Scientist: Which surface does the binder cover on this LysM domain-containing protein from Paenibacillus?

The target sequence is MSHTVRPGESLYLIAQMYHVDWRDIANANGIMSPYNIYPGQVLIIPGGGSPKGGTCHHHVVQKGESLHIIATYYGTTWQTLAAMNHIKNPDLINPGLLLKIPC

The starting design, a minibinder, is SNLYPITPAEERAIQDIVDVLAPELRRLGIPRSELLAFLRRLGRAGMDLEDADNDDVGAIFKHFLREYRRRRAQ

This is the structural model for those sequences.
């Protein structure tokens, strides 16, 4: 399918609109960094969805939280969170870290 | 503490995220340097930015805006 770019739209916004990854739109249209698009430009919107399933929430780590505490709160395990988020040392979880939380 | 150095691959991912969100930053009057600094802090805190999908980018941007507005309200 195709989309004609409107004033004020970005690849990010169009990707949200069509529920696809902005990189997939960029690749389908030969758009490279810095990913500029312009009103009137016609974009091919690929039908491929994001390949990333399994994330239901995002969690910002707060002061005093550990991976165990966060995992317990969301009904999962610290091992699952560590694997999903590529946590190298689960004892060194810094406040402000954004974690992907599985369904 | 800054426990995770930013790799070249992570730096590339950070630049791509800033670039794709640059129109949103312009609309809001926020310097792109603010988001860049924020993404570097997230990367040093251990977030996997290389595999961030569109939903992850949205959550990152929402978190950034919340923190940016909070700091300006102080």
């Amino acid at each position: 399918m195709s989309h004609t770019v409107r004033p004020g739209e970005s690849l990010y916004l169009i990707a949200q609109m069509y529920h696809v990854d902005w990189r997939d739109i960029a690749n389908a249209n030969g758009i490279m960094s810095p990913y500029n698009i312009y009103p009137g430009q016609v974009l091919i919107i690929p039908g491929g969805g994001s390949p990333k399933g399994g994330t239901c929430h995002h969690h910002v780590v707060q002061k005093g939280e550990s991976l165990h505490i966060i995992a317990t709160y969301y009904g999962t395990t610290w091992q699952t969170l560590a694997a999903m988020n590529h946590i190298k040392n689960p004892d060194l979880i810094n406040p402000g870290l954004l974690l992907k939380i599985p369904c | 503490s800054n426990l995770y150095p930013i790799t070249p691959a992570e730096e590339r991912a950070i630049q791509d995220i800033v670039d794709v969100l640059a129109p949103e930053l312009r609309r809001l009057g926020i310097p792109r340097s603010e988001l860049l600094a924020f993404l570097r802090r997230l990367g040093r805190a251990g977030m996997d930015l290389e595999d961030a999908d569109n939903d992850d980018v949205g959550a990152i941007f929402k978190h950034f805006l919340r923190e940016y507005r909070r700091r300006r309200a102080q």

Colleague: It spans a patch around the target's L11, Y12, W22 and Y35, and a second around H58, V60 and L98. The binder's first helix lies on the former, and its third reaches both. All structures and outcomes here are computed, not measured.

Scientist: Each variant is compared with its parent, the best design so far. What do the binder mutations V20M and F61W do?

Colleague: Together they are predicted to strengthen binding, and both are kept. In helix 1, M20 meets the target's L11, Y12 and W22, as valine did. In helix 3, W61 reaches target Y12, where phenylalanine had no steady contact. Either could improve the nonpolar packing.

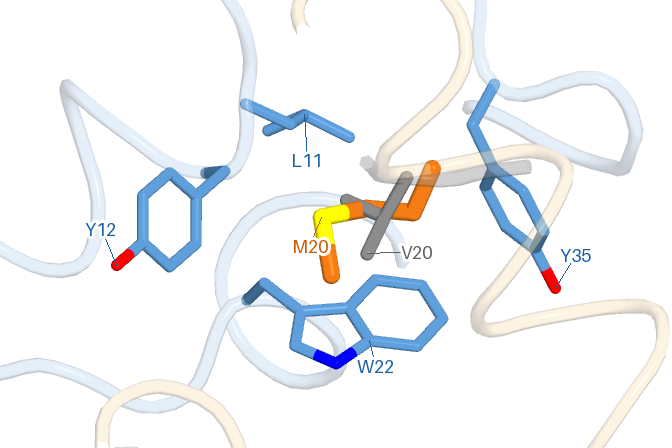
V20M beside target L11, Y12, W22 and Y35, with the old side chain gray, the new one orange and the target's residues blue. Throughout, dashed lines are the polar contacts of just the one model drawn; the discussion ignores those that don't recur across predictions.

Scientist: And N54V, in helix 3?

Colleague: It is computed to be favorable and joins the parent. Valine gives up asparagine's side-chain hydrogen bonds to target A15 and Q16, but keeps the backbone bond to Q16 and rests against the target's Q16, H19 and V20. Binder D55 also gains a hydrogen bond to H19. A compact nonpolar group may fit this spot better.

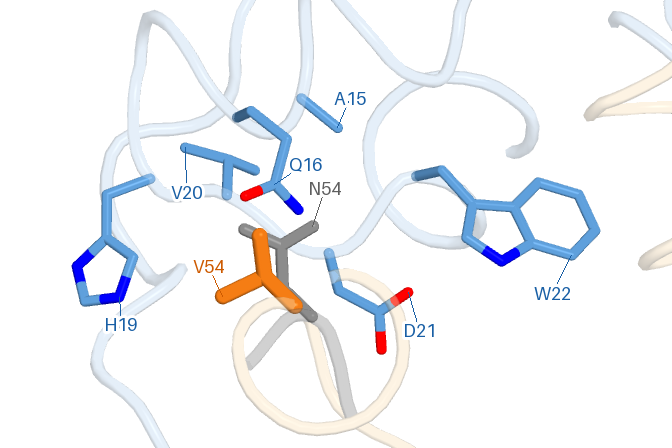
N54V with target A15, Q16, H19 and V20.

Scientist: What about D53P in the preceding loop, with D55I in helix 3?

Colleague: That variant is predicted to bind far more weakly, with no reliable placement on the target. The aspartates hydrogen-bonded to the backbone of target K52 and to H19, respectively. Neither new side chain can do that, and proline also restricts the loop. The blame could lie with either.

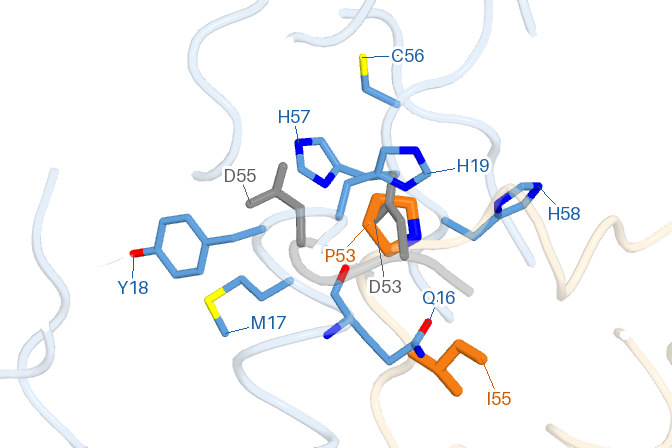
D53P and D55I near target H19 and H58.

Scientist: What happens with M20V, a return to the starting residue?

Colleague: Binding is predicted to weaken, so methionine stays. Both residues touch target L11, Y12 and W22, but the longer, flexible chain probably fills the space better. This isolates a benefit of M20 in the current parent; W61's share remains unknown.

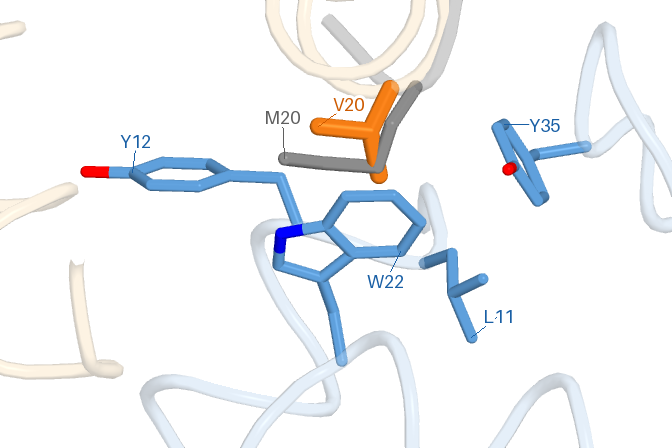
M20V among target L11, Y12, W22 and Y35.

Scientist: How do E24S and R27Q fare, further along helix 1?

Colleague: The pair is computed to be unfavorable. Serine keeps the hydrogen bond to target S10 but loses glutamate's packing against Y12 and L13. Glutamine only grazes target G8, whose backbone arginine hydrogen-bonded. Shorter reach could matter at either position.

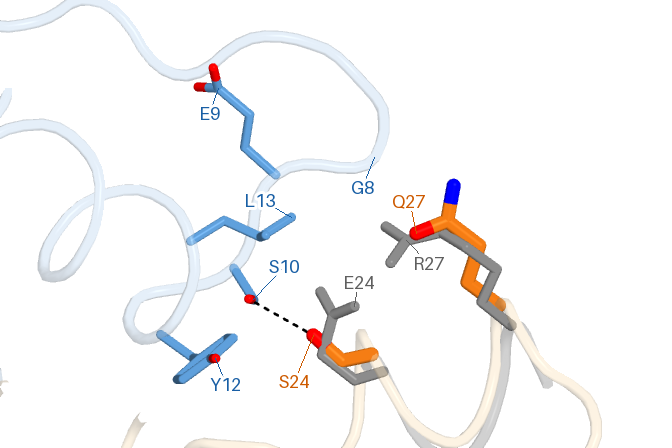
E24S and R27Q beside target G8, S10, Y12 and L13.

Scientist: And D16N in helix 1, with R66A in helix 3?

Colleague: They are predicted to weaken binding greatly, and the complex becomes uncertain. D16 lay against target W22 and Y35 and hydrogen-bonded to Y35, while R66 only brushed target V60. Losing the charged hydrogen-bond acceptor is a plausible cause, though R66A may contribute.

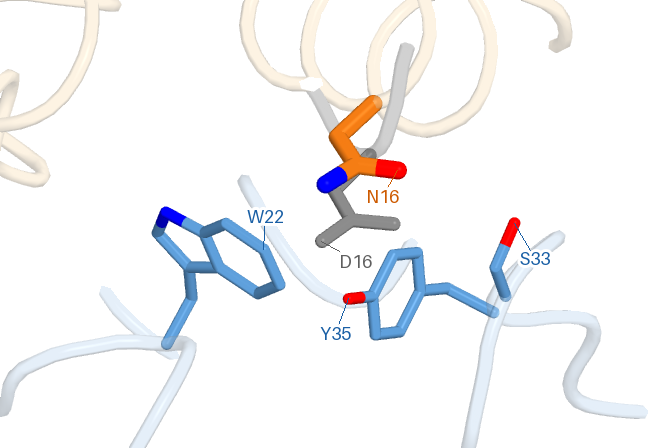
D16N with target W22, S33 and Y35.

Scientist: What does G58M do in helix 3?

Colleague: It is computed to be strongly unfavorable, leaving no trustworthy binding arrangement. The glycine lightly touches target Y12 and Q16. Having no side chain probably lets the helix approach closely, with no room for methionine.

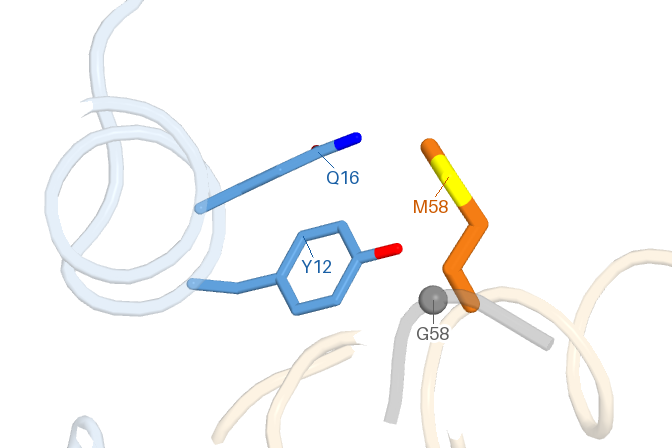
G58M near target Y12 and Q16.

Scientist: How about A52K, in the loop before that helix?

Colleague: This variant is predicted to bind more weakly. Alanine's backbone hydrogen-bonded to target R23, whereas the lysine only skims target D21. A positive charge near that arginine may push the loop away.

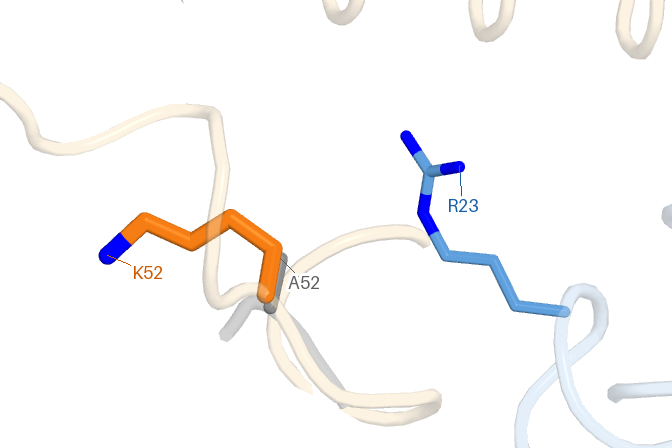
A52K beside target R23.

Scientist: And L49K, in the same loop?

Colleague: Predicted binding weakens sharply. Leucine had only a faint contact with target R23, and lysine has no steady one. Yet the binder shifts, and its Y4 and D16 lose contact with target K88 and W22, respectively. Leucine may support the binder's own fold, since its target contact explains little.

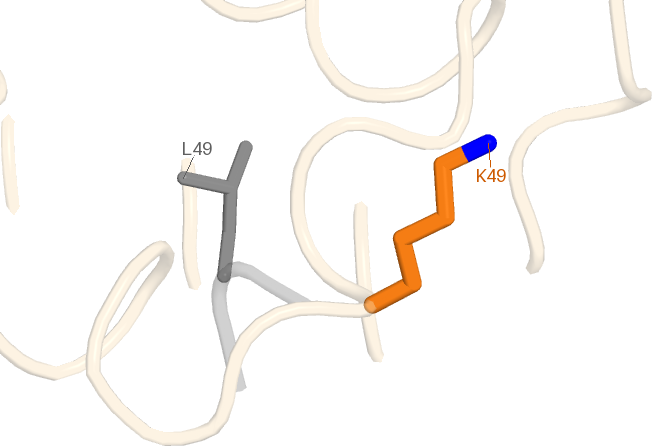
L49K, with the old binder laid onto the new pose.

Scientist: What comes of Y4M near the N-terminus, with A45E in helix 2?

Colleague: Predicted binding is essentially unchanged, and the parent stays. Methionine loses tyrosine's backbone hydrogen bond and most of its packing at target K88, while glutamate touches target L97 as alanine did. Binder N2 gains hydrogen bonds to the backbone of target K88 and N89, which may compensate.

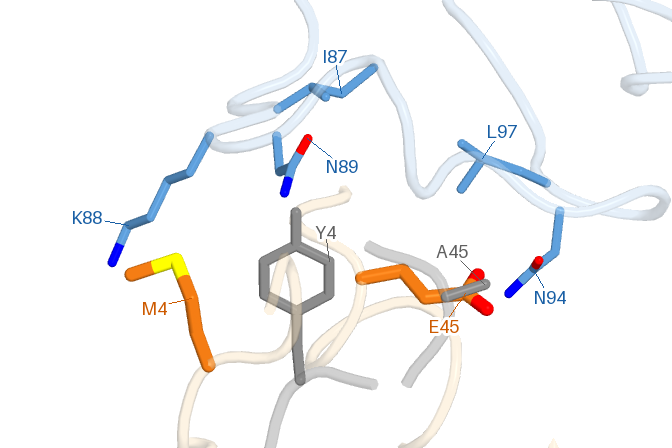
Y4M and A45E with target K88, N89 and L97.

Scientist: What about M20F, back in helix 1?

Colleague: It is predicted to bind much more weakly. Phenylalanine retains target L11, Y12 and W22 and adds Y35, so the contacts alone don't explain it. With valine also unfavorable, the site seems to need length and flexibility, and a rigid ring may fit poorly.

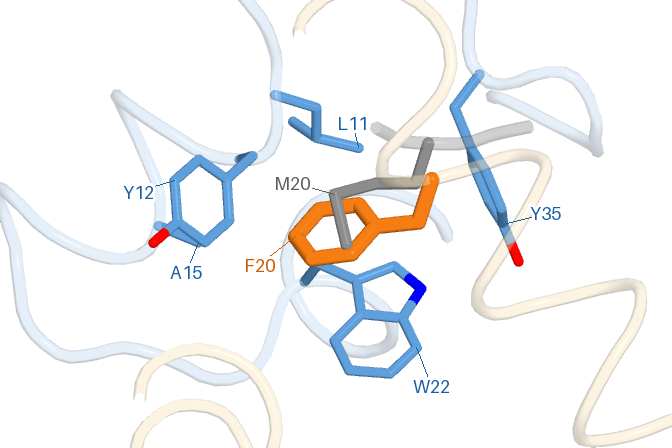
M20F among target L11, Y12, W22 and Y35.

Scientist: And its neighbor, L21A?

Colleague: That mutation is predicted to weaken binding. Leucine rests on target Y12, while alanine makes no lasting contact with the target. It probably leaves part of the aromatic ring uncovered.

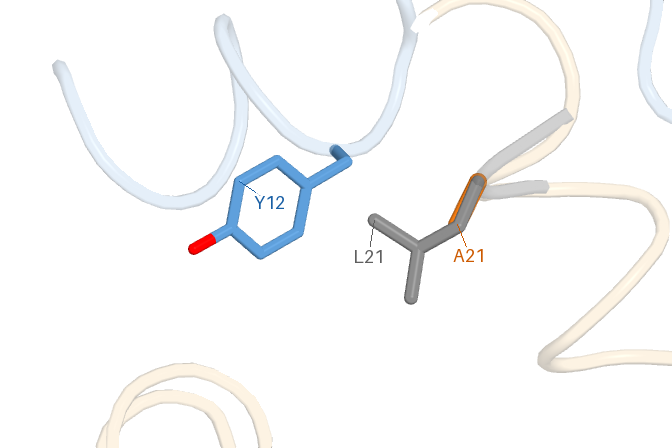
L21A beside target Y12.

Scientist: How does A45M fare in helix 2?

Colleague: The variant is predicted to bind more tightly and becomes the parent. Methionine keeps alanine's contact with target L97 and extends to G96, plausibly burying more surface. The gain comes even though binder N2 and Y4 lose their packing on target L92 and K88.

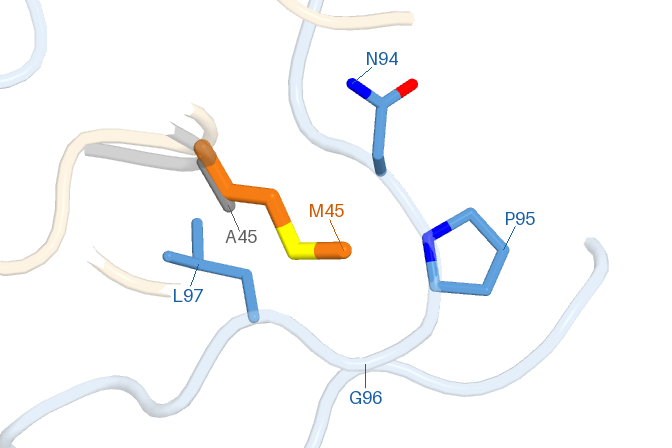
A45M with target G96 and L97.

Scientist: What if D16N is paired with E24K, both in helix 1?

Colleague: The combination is computed to be very unfavorable. The binder moves, and neither new residue holds a steady contact, so the hydrogen bonds to target Y35 and S10 disappear. Binder D19 also leaves target S33 and P34. Both D16N variants fare badly, casting suspicion on that mutation, but it never appears alone.

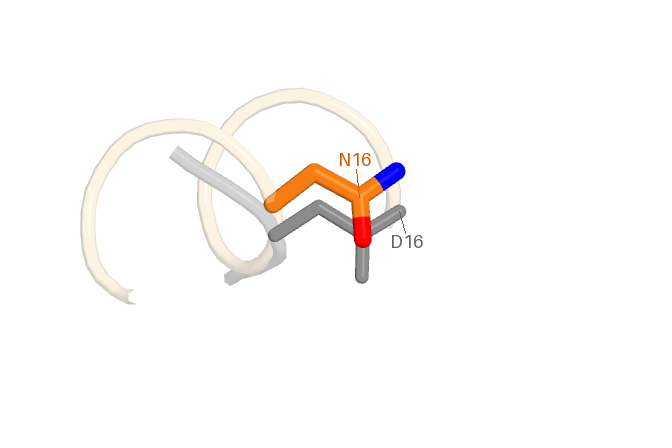
D16N, with the old binder laid onto the new pose.

Scientist: And D55S, in helix 3?

Colleague: It is computed to be about neutral and is not kept. Aspartate packed against and hydrogen-bonded to target H19, while serine only brushes H19 and H58. That bond therefore seems dispensable, and its loss alone is unlikely to explain the D53P and D55I result.

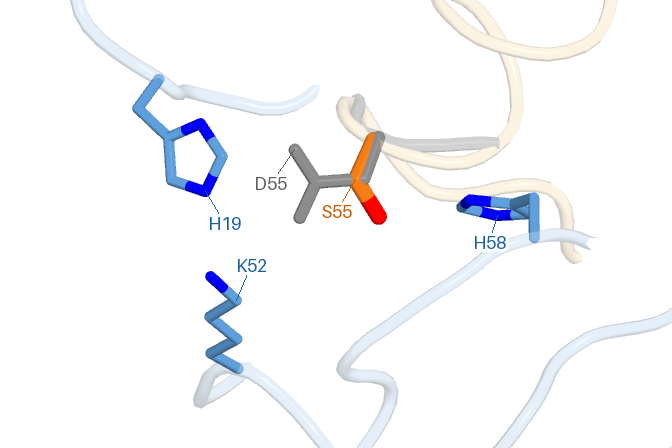
D55S near target H19, K52 and H58.

Scientist: What do D19Q in helix 1 and M47P in the loop after helix 2 do?

Colleague: They are predicted to weaken binding severely, and no dependable complex emerges. D19 hydrogen-bonded to target S33 and lay against P34, while M47 covered target L98. Glutamine changes charge and reach, and proline may distort the loop, but their effects can't be separated.

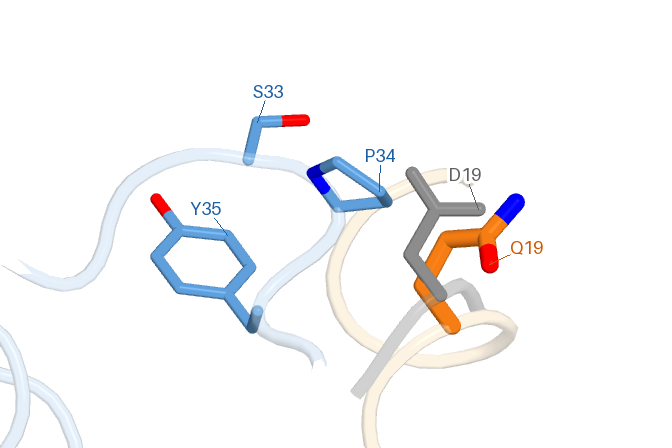
D19Q beside target S33, P34 and Y35.

Scientist: And the loop mutation D53M?

Colleague: It is computed to be highly unfavorable, with no convincing docked position. In this parent, aspartate has only glancing contacts with target D21 and K52, which hardly explain the result. It may stabilize the start of helix 3, as aspartates often do. That would also fit the D53P variant.

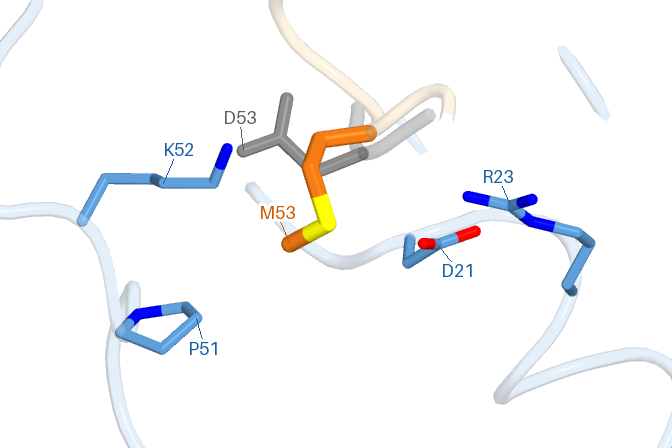
D53M near target D21, R23 and K52.

Scientist: Which design comes out best overall?

Colleague: The one carrying V20M, A45M, N54V and F61W. It is predicted to bind far more tightly than the start, with a confidently modelled interface.

Its sequence is SNLYPITPAEERAIQDIVDMLAPELRRLGIPRSELLAFLRRLGRMGMDLEDADVDDVGAIWKHFLREYRRRRAQ

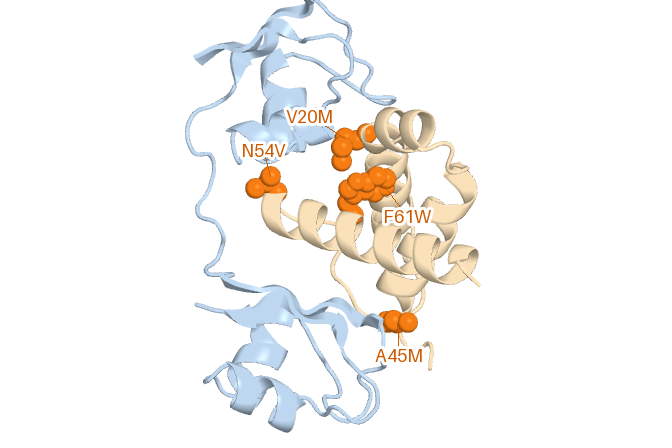
The final complex, with the target pale blue, the binder pale orange and the side chains that differ from the start as orange spheres.

Scientist: So what does this target want from a binder?

Colleague: The predictions favor well-fitted nonpolar side chains. They prefer flexible methionine at binder position 20 against target L11, Y12 and W22, and leucine at 21 against Y12, which binder W61 also covers. They favor valine at 54 against the target's A15, Q16, H19 and V20, and methionine at 45 beside target G96 and L97.

They also favor keeping the binder's acidic D16, D19 and E24, which hydrogen-bond to target Y35, S33 and S10, although that evidence comes from paired mutations. Binder position 55 tolerates serine. The things to avoid on the binder are valine or phenylalanine at 20, alanine at 21, bulk at G58, lysine at 49 or 52, and replacing D53. Even residues with little target contact can matter greatly for predicted binding.